The binder covered a patch of strands and a neighboring helix on holo-[acyl-carrier-protein] synthase from a Gammaproteobacteria bacterium, a surface that mixed hydrophobic side chains with asparagines, lysines and accessible backbone.

Target sequence: MIKGVGIDLVDKSRIGSALKKHGINFENKILSKNESIELSQRKTFSKKISYISNNFACKEALSKVLGRGFSEGIRFKDIEILRNDEGKPFVNLYGKALDEAKVLSINNIQISISDSRESSIAMAIGESL

Starting nanobody (VHH) sequence: QVQLQESGGGLVQPGGSLRLSCAASGFTISGYTMGWFRQAPGKEREFVAASSGRGGVTNYADSVKGRFTISTDNAKNTVYLQMNSLNSGDTAVYYCAASRLLINGLRDPDDVDYWGQGTQVTVSS

Predicted starting complex, target first:
Amino acid sequence: MIKGVGIDLVDKSRIGSALKKHGINFENKILSKNESIELSQRKTFSKKISYISNNFACKEALSKVLGRGFSEGIRFKDIEILRNDEGKPFVNLYGKALDEAKVLSINNIQISISDSRESSIAMAIGESL
Amino acid sequence: QVQLQESGGGLVQPGGSLRLSCAASGFTISGYTMGWFRQAPGKEREFVAASSGRGGVTNYADSVKGRFTISTDNAKNTVYLQMNSLNSGDTAVYYCAASRLLINGLRDPDDVDYWGQGTQVTVSS
Repeated sequence: MIKGVGIDLVDKSRIGSALKKHGINFENKILSKNESIELSQRKTFSKKISYISNNFACKEALSKVLGRGFSEGIRFKDIEILRNDEGKPFVNLYGKALDEAKVLSINNIQISISDSRESSIAMAIGESL
Repeated sequence: QVQLQESGGGLVQPGGSLRLSCAASGFTISGYTMGWFRQAPGKEREFVAASSGRGGVTNYADSVKGRFTISTDNAKNTVYLQMNSLNSGDTAVYYCAASRLLINGLRDPDDVDYWGQGTQVTVSS
């Protein structure tokens, strides 16, 4: 049963500006430890921006599925977006994000990401299996 | 009736290896997050490793990364933990765990739906 759907569009230039201005502090605010490990595997600044932008869009899309914004106690780190061996994104939830998913009877999440040179778009589906 | 049955524990010398097995009955492991926790005397039960039923994604405690490997055999409905380069800090009772929750990597014991009875691993000094 589908419990919710979220979509978000992110301008990569804003991510690039934040990264240049704040560096590792921005990365640590947005990314979990495991996401930072995946980021380290991207070799160019452009690929690093794309990774962060894509994951940021996923986290925003998921906040809409959960019906709670990041100003309401969910941290960006609580929504962890990783890639499997085939490159497919998947989600781990922690902390308040996991608590809200449990309240909504969401035990599985589907994620899809697409990006262009300038933008990232992400869609999230929360489901009860 | 759901059961998780661990095997493969025992006494091993430092630097040695063991392979733990967990045979599941009463449910199909591919629909669950399967994992391993451990508990040393006087300590809380701690996460070791998990494998998600969605795409076989694995997650490890920092203390075992690179030394331990979790795997599954869906045909045998069995989860394994290959433990290499064992040291005295790995001495504990190891528990197989299963959760219907597919979205958190099974790090919190409160999220576990089913526990095994445990198997002792002892690394002699």

Residues were numbered sequentially along each chain, not by an antibody scheme. The nanobody's CDR2 loop lay against target Phe90, Asn108 and Gln110, while CDR3 reached target Leu93, Leu98, Lys102 and the stretch from Asn107 to Ile109. Nothing was measured in a laboratory: every structure and outcome was computed. Each trial was compared with the parent sequence, meaning the best design up to that point, and all edits were made in the binder.

Trial 1 combined Arg54→Asn, Ile103→Phe and Gly105→Ser. Arg54 had hydrogen-bonded to target Asn108 and Gln110, Ile103 had nestled among target Leu93, Leu98, Asn107, Asn108 and Ile109, and Gly105 had grazed target Asn92. The edits were predicted to be tolerated, without a gain, and were not kept. Asn54 preserved the hydrogen bonds, while Phe103 reached target Ile106 but lost a backbone bond to target Leu93. Gains and losses may have canceled.

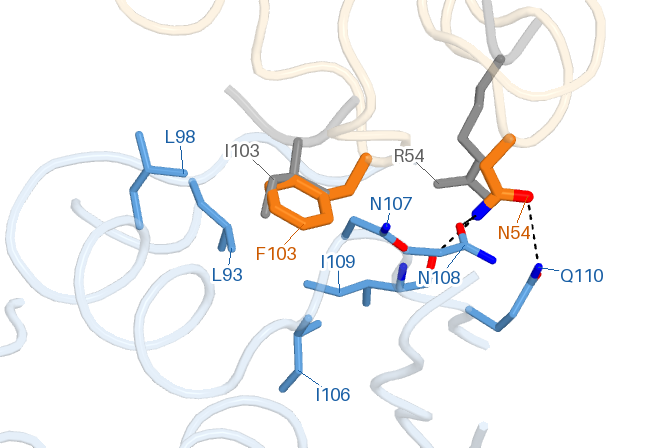
Ile103→Phe and Arg54→Asn near target Leu93, Asn108 and Gln110, with old side chains gray, new ones orange and target residues blue. Dashes in these pictures mark polar contacts in a single prediction; the text counts only contacts that most of the models share.

Trial 2 paired Arg54→Lys, beside target Asn108 and Gln110, with Asn104→Asp, where the asparagine had rested on target Leu98. The variant was predicted to bind far worse. It could not be placed reliably, so no contacts explained the result, though a negative charge beside leucine may have been costly.

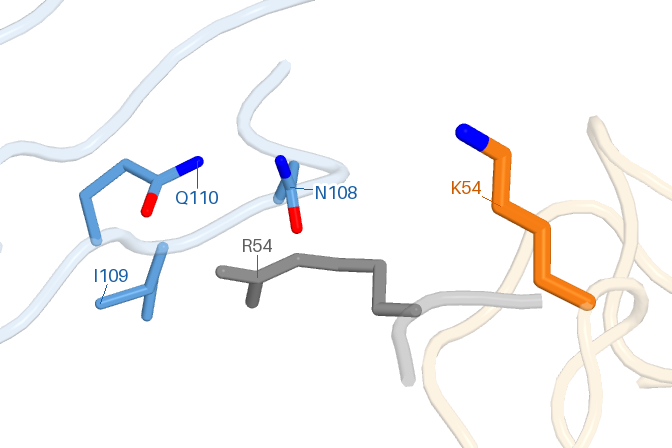
Arg54→Lys near target Asn108 and Gln110, overlaid on the parent's pose.

Trial 3 made Gly55→Tyr and Asn104→Thr. Gly55 had lacked a consistent partner, and Asn104 had touched target Leu98. The predicted effect was strongly positive, and this became the parent sequence. Tyr55 lay against target Lys88 and Phe90 and hydrogen-bonded to target Asn108 and the Ile109 backbone, while its own backbone bonded to target Asn84. Thr104 still touched Leu98. An aromatic ring with a polar tip plausibly suited this mixed surface, although neither edit was tested alone.

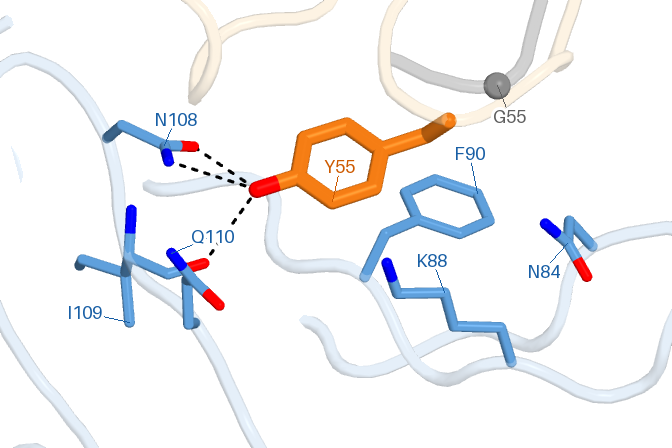
Gly55→Tyr among target Asn84, Lys88, Phe90 and Asn108.

Trial 4 introduced Tyr55→Asn, Ile103→Leu and Thr104→Gln, at residues that had touched target Phe90, Leu93 and Leu98, respectively. The combination was computed to be highly unfavorable and gave no trustworthy binding geometry. Losing the ring while reshaping CDR3 may have loosened both loops.

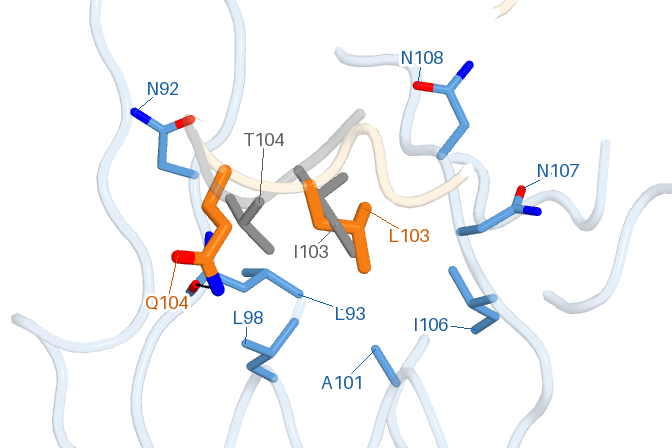
Ile103→Leu and Thr104→Gln beside target Leu93 and Leu98.

In trial 5, Leu101→Tyr replaced a residue lying on target Asn107, and Ile103→Leu altered the contact with target Leu93, Leu98 and Ile109. This was expected to be a much weaker binder. Its placement was uncertain, but either tyrosine's bulk or leucine's different branching could have spoiled the fit.

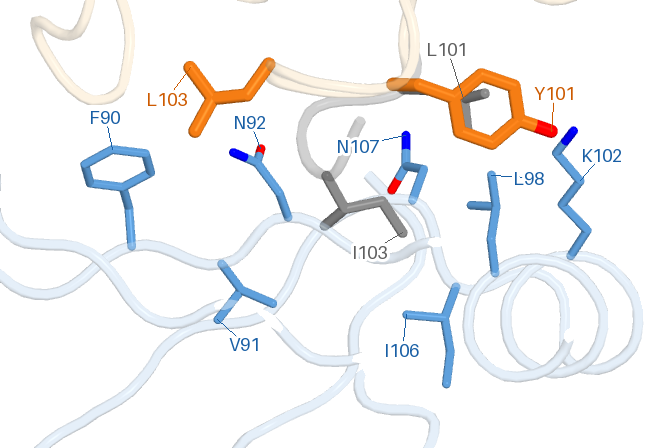
Ile103→Leu and Leu101→Tyr with target Leu98, Lys102 and Asn107, overlaid on the parent's pose.

Trial 6 applied Tyr55→Gln, Ile103→Thr and Thr104→Asp where the binder had covered target Phe90, Leu93 and Leu98. These edits were predicted to be severely damaging, and no dependable complex emerged. Polar replacements probably made poor partners for those hydrophobic side chains.

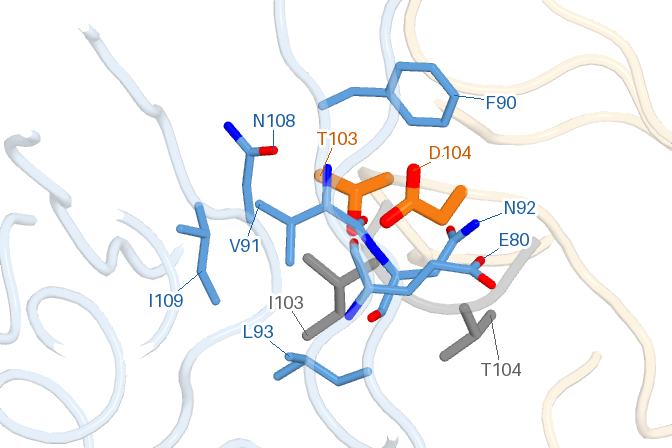
Ile103→Thr and Thr104→Asp with target Phe90, Asn92 and Leu93, overlaid on the parent's pose.

Trial 7 joined Tyr55→Leu, at the contact with target Lys88 and Phe90, to Ile103→Phe, at the contact with target Leu93 and Leu98. Predicted binding was far worse. Leu55 only skimmed the target, whereas Phe103 kept the earlier contacts and added target Ala101 and Ile106. Binder Arg100 also lost a backbone hydrogen bond to target Asn107. Since Phe103 had been tolerated in trial 1, removing tyrosine's ring and hydroxyl was the likelier cause.

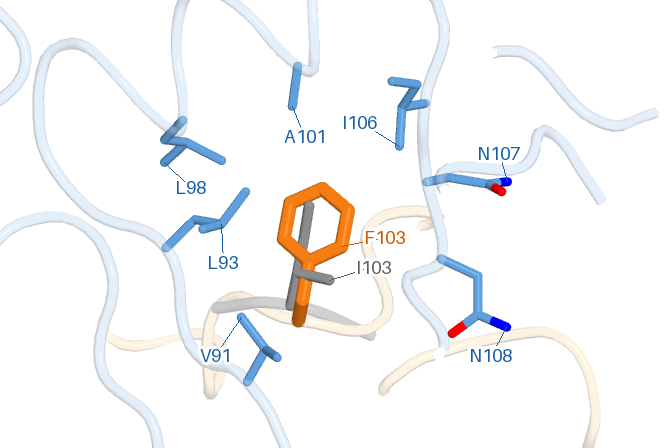
Ile103→Phe among target Leu93, Leu98, Ala101 and Ile106.

Trial 8 made Leu101→Met, Leu102→Gln and Thr104→Val. Leu101 had touched target Asn107, Leu102 had paired with that residue's backbone and leaned on target Asn108, and Thr104 had met target Leu98. The predicted effect was negative. Those contacts survived and Met101 added target Lys102, while binder Ile103 gained a backbone bond to target Asn107 and binder Arg100 lost one. The contacts offered no clear explanation.

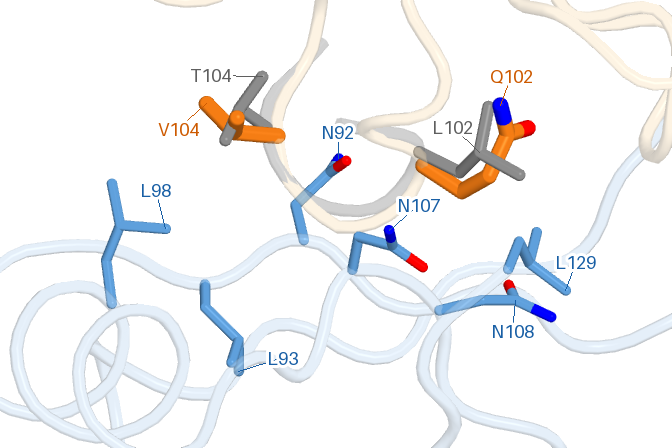
Leu102→Gln and Thr104→Val near target Leu98, Asn107 and Asn108.

Trial 9 tested Tyr55→Lys with Ile103→Leu. The tyrosine had spanned target Phe90 and Asn108, and the isoleucine had sat against target Leu93 and Leu98. The pair was computed to be very unfavorable. Lys55 formed a salt bridge with target Glu86 but gave up the ring's contacts, Leu103 kept isoleucine's partners, and binder Arg100 lost its backbone bond. The new charge pair apparently could not replace what tyrosine had supplied.

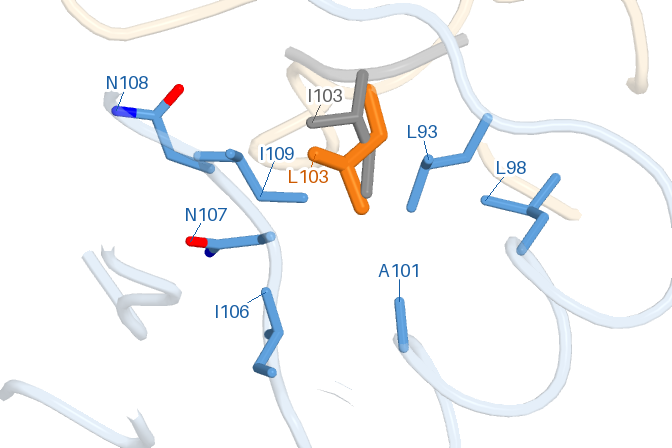
Ile103→Leu among target Leu93, Leu98 and Ile109.

Trial 10 combined Tyr55→Gln, Val57→Ile and Leu102→Val. Tyr55 and Val57 had both met target Asn84 and Phe90, while Leu102 had run along target Asn107 and Asn108. The variant was expected to bind much more weakly. Its position was unresolved, leaving the missing tyrosine a plausible but unproven cause.

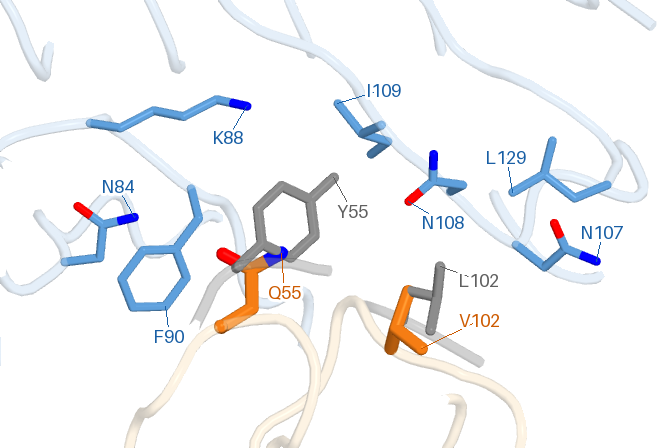
Tyr55→Gln and Leu102→Val near target Phe90, Asn107 and Asn108.

In trial 11, Tyr55→Glu, Leu102→Ile and Ile103→Leu changed residues that had all touched target Asn108. The set was predicted to be highly damaging, with no credible arrangement of the complex. A carboxylate may have been ill suited to the ring's site, though altered branching in CDR3 could also have contributed.

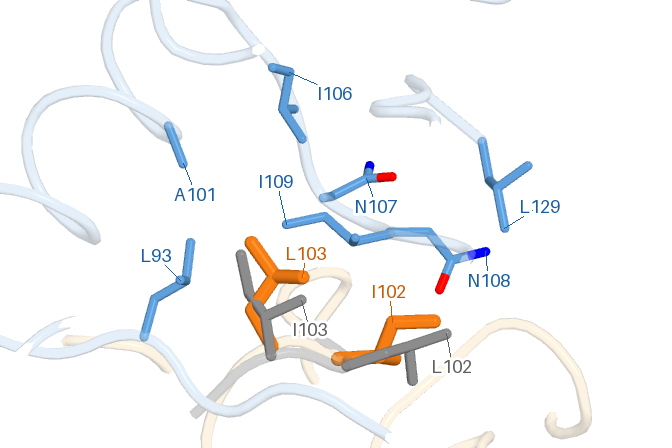
Ile103→Leu and Leu102→Ile beside target Leu93, Asn107 and Asn108.

Trial 12 made Val57→Leu, Thr104→Ser and Asp111→Trp. Val57 had touched target Asn84 and Phe90, Thr104 had touched target Leu98, and Asp111 had formed a salt bridge with target Lys102. The design was predicted to bind worse. Trp111 spread over target Leu98, Lys102 and Asn107, binder Asp108 took over the salt bridge, and Ser104 bonded to the target's Leu93 backbone. However, Leu57 hardly reached Phe90, and binder Tyr55 lost its hydrogen bonds to target Asn84 and Asn108 and its contact with target Lys88. Gains in CDR3 seemed to come at CDR2's expense.

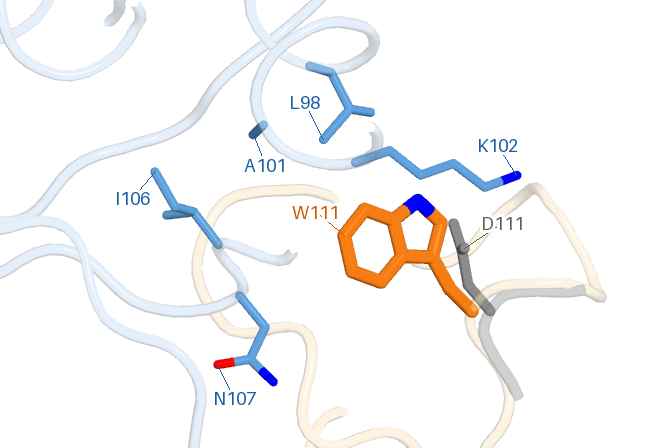
Asp111→Trp near target Leu98, Lys102 and Asn107, with the old binder overlaid on the new pose.

Trial 13 introduced Tyr55→Met, Arg100→Gly and Gly105→Leu. Tyr55 had lain on target Phe90, the Arg100 backbone had bonded to target Asn107, and Gly105 had brushed target Asn92. The predicted effect was strongly negative, and the binding mode was unclear. Besides removing the ring, these edits changed where glycine occurred in CDR3, which may have altered the loop's shape.

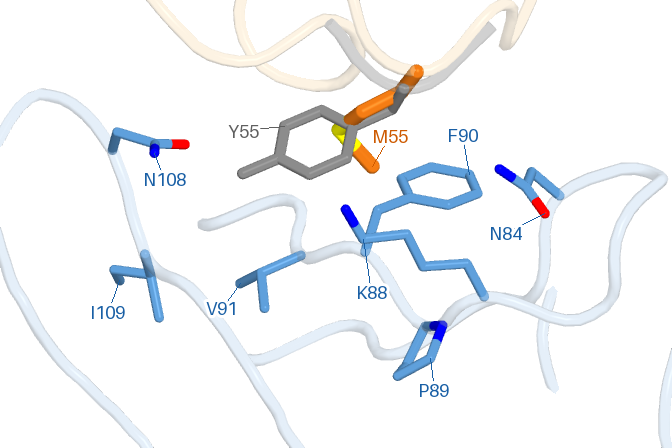
Tyr55→Met near target Lys88, Phe90 and Asn108, overlaid on the parent's pose.

Trial 14 combined Ser52→Asn, Arg54→Ile and Leu102→His. Ser52 had made no lasting contact, Arg54 by then only grazed target Asn108, Gln110 and Leu129, and Leu102 had lain along target Asn107 and Asn108. The edits were predicted to be advantageous, and all entered the parent sequence. Asn52 still lacked a steady partner, Ile54 brushed Leu129, and His102 retained leucine's contacts, so the interface did not explain the gain. Binder Arg100 lost its backbone bond here too, suggesting that this bond was dispensable.

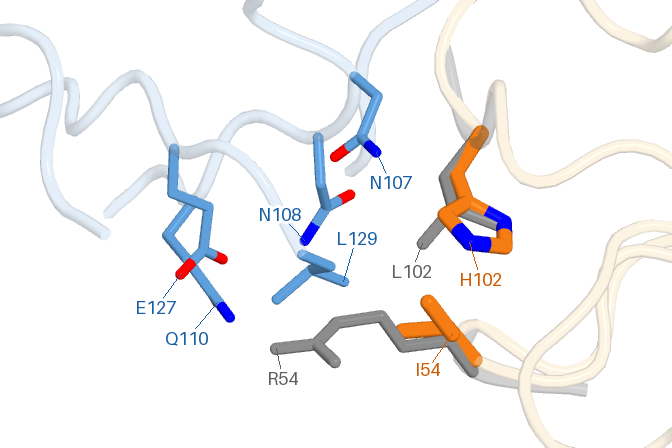
Leu102→His and Arg54→Ile near target Asn107, Asn108 and Leu129.

Trial 15 paired Val57→Gly, where valine had met target Asn84 and Phe90, with Leu101→Phe, where leucine had met target Asn107. The result was expected to be a far weaker binder. Phe101 stayed on Asn107, but Gly57 scarcely reached the target and binder Tyr55 lost its hydrogen bond to target Asn108. New contacts elsewhere, including binder Arg107 against target Tyr94, did not compensate. Valine may have helped seat the nearby tyrosine.

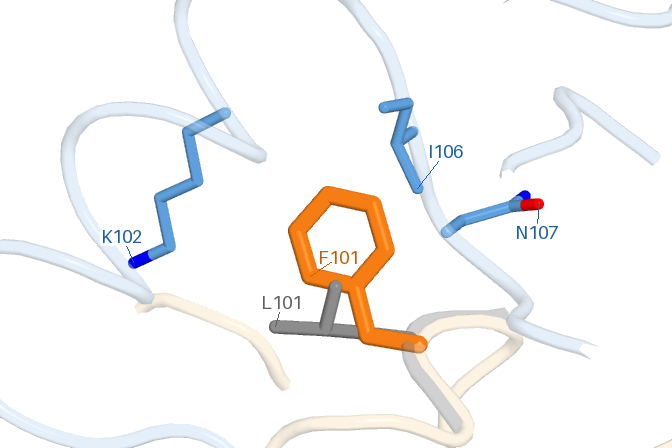
Leu101→Phe beside target Lys102, Ile106 and Asn107.

Trial 16 made His102→Ser, at the contact with target Asn107 and Asn108, and Thr104→Val, at the contact with target Leu98. The pair was computed to be strongly unfavorable and yielded no reliable contacts. Val104 had also appeared in trial 8, hinting that threonine's hydroxyl mattered, but binder position 102 had changed both times.

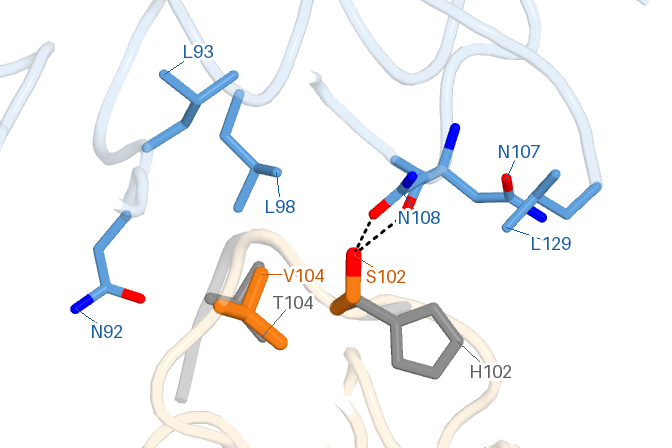
His102→Ser and Thr104→Val near target Leu98, Asn107 and Asn108.

The best design came from trial 14 and carried Ser52→Asn, Arg54→Ile, Gly55→Tyr, Leu102→His and Asn104→Thr. It was predicted to bind far better than the starting nanobody, although confidence in its modelled interface was moderate.

Final sequence: QVQLQESGGGLVQPGGSLRLSCAASGFTISGYTMGWFRQAPGKEREFVAASNGIYGVTNYADSVKGRFTISTDNAKNTVYLQMNSLNSGDTAVYYCAASRLHITGLRDPDDVDYWGQGTQVTVSS

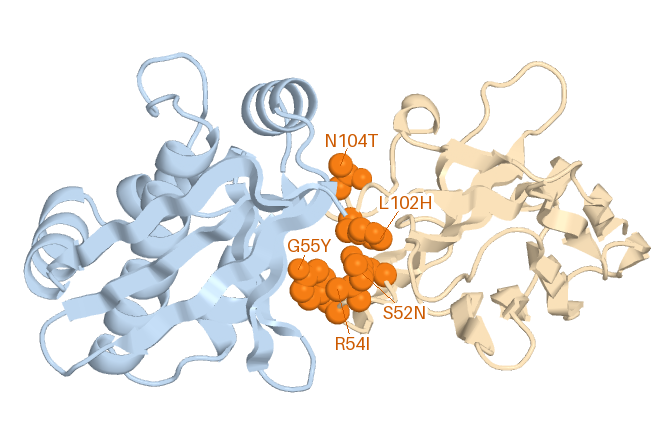
The whole final complex, with the target pale blue, the binder pale orange and side chains that differ from the start as orange spheres.

Overall, the predictions favored a binder that held this target with both loops. In CDR2 they favored Tyr55, with its ring against target Lys88 and Phe90 and hydrogen bonds to target Asn84, Asn108 and Ile109, supported by the compact hydrophobic Val57. In CDR3 they favored hydrophobic Ile103 against target Leu93, Leu98 and Ile109, with backbone pairing from binder His102 to target Asn107 and from binder Ile103 to target Leu93. Around these, the preferred binder placed aliphatic Leu101 on target Asn107, small polar Thr104 on target Leu98, and acidic Asp111 opposite target Lys102. Binder position 54 accepted both polar and hydrophobic replacements.

The predictions disfavored every variant that replaced binder Tyr55 or Val57, changed Leu101, or put leucine at 103 or aspartate or valine at 104. Because edits always came in groups, these were patterns rather than isolated effects. Extra contacts were also no reason to keep an edit when they came with a loosening of binder Tyr55 and Val57 around target Phe90.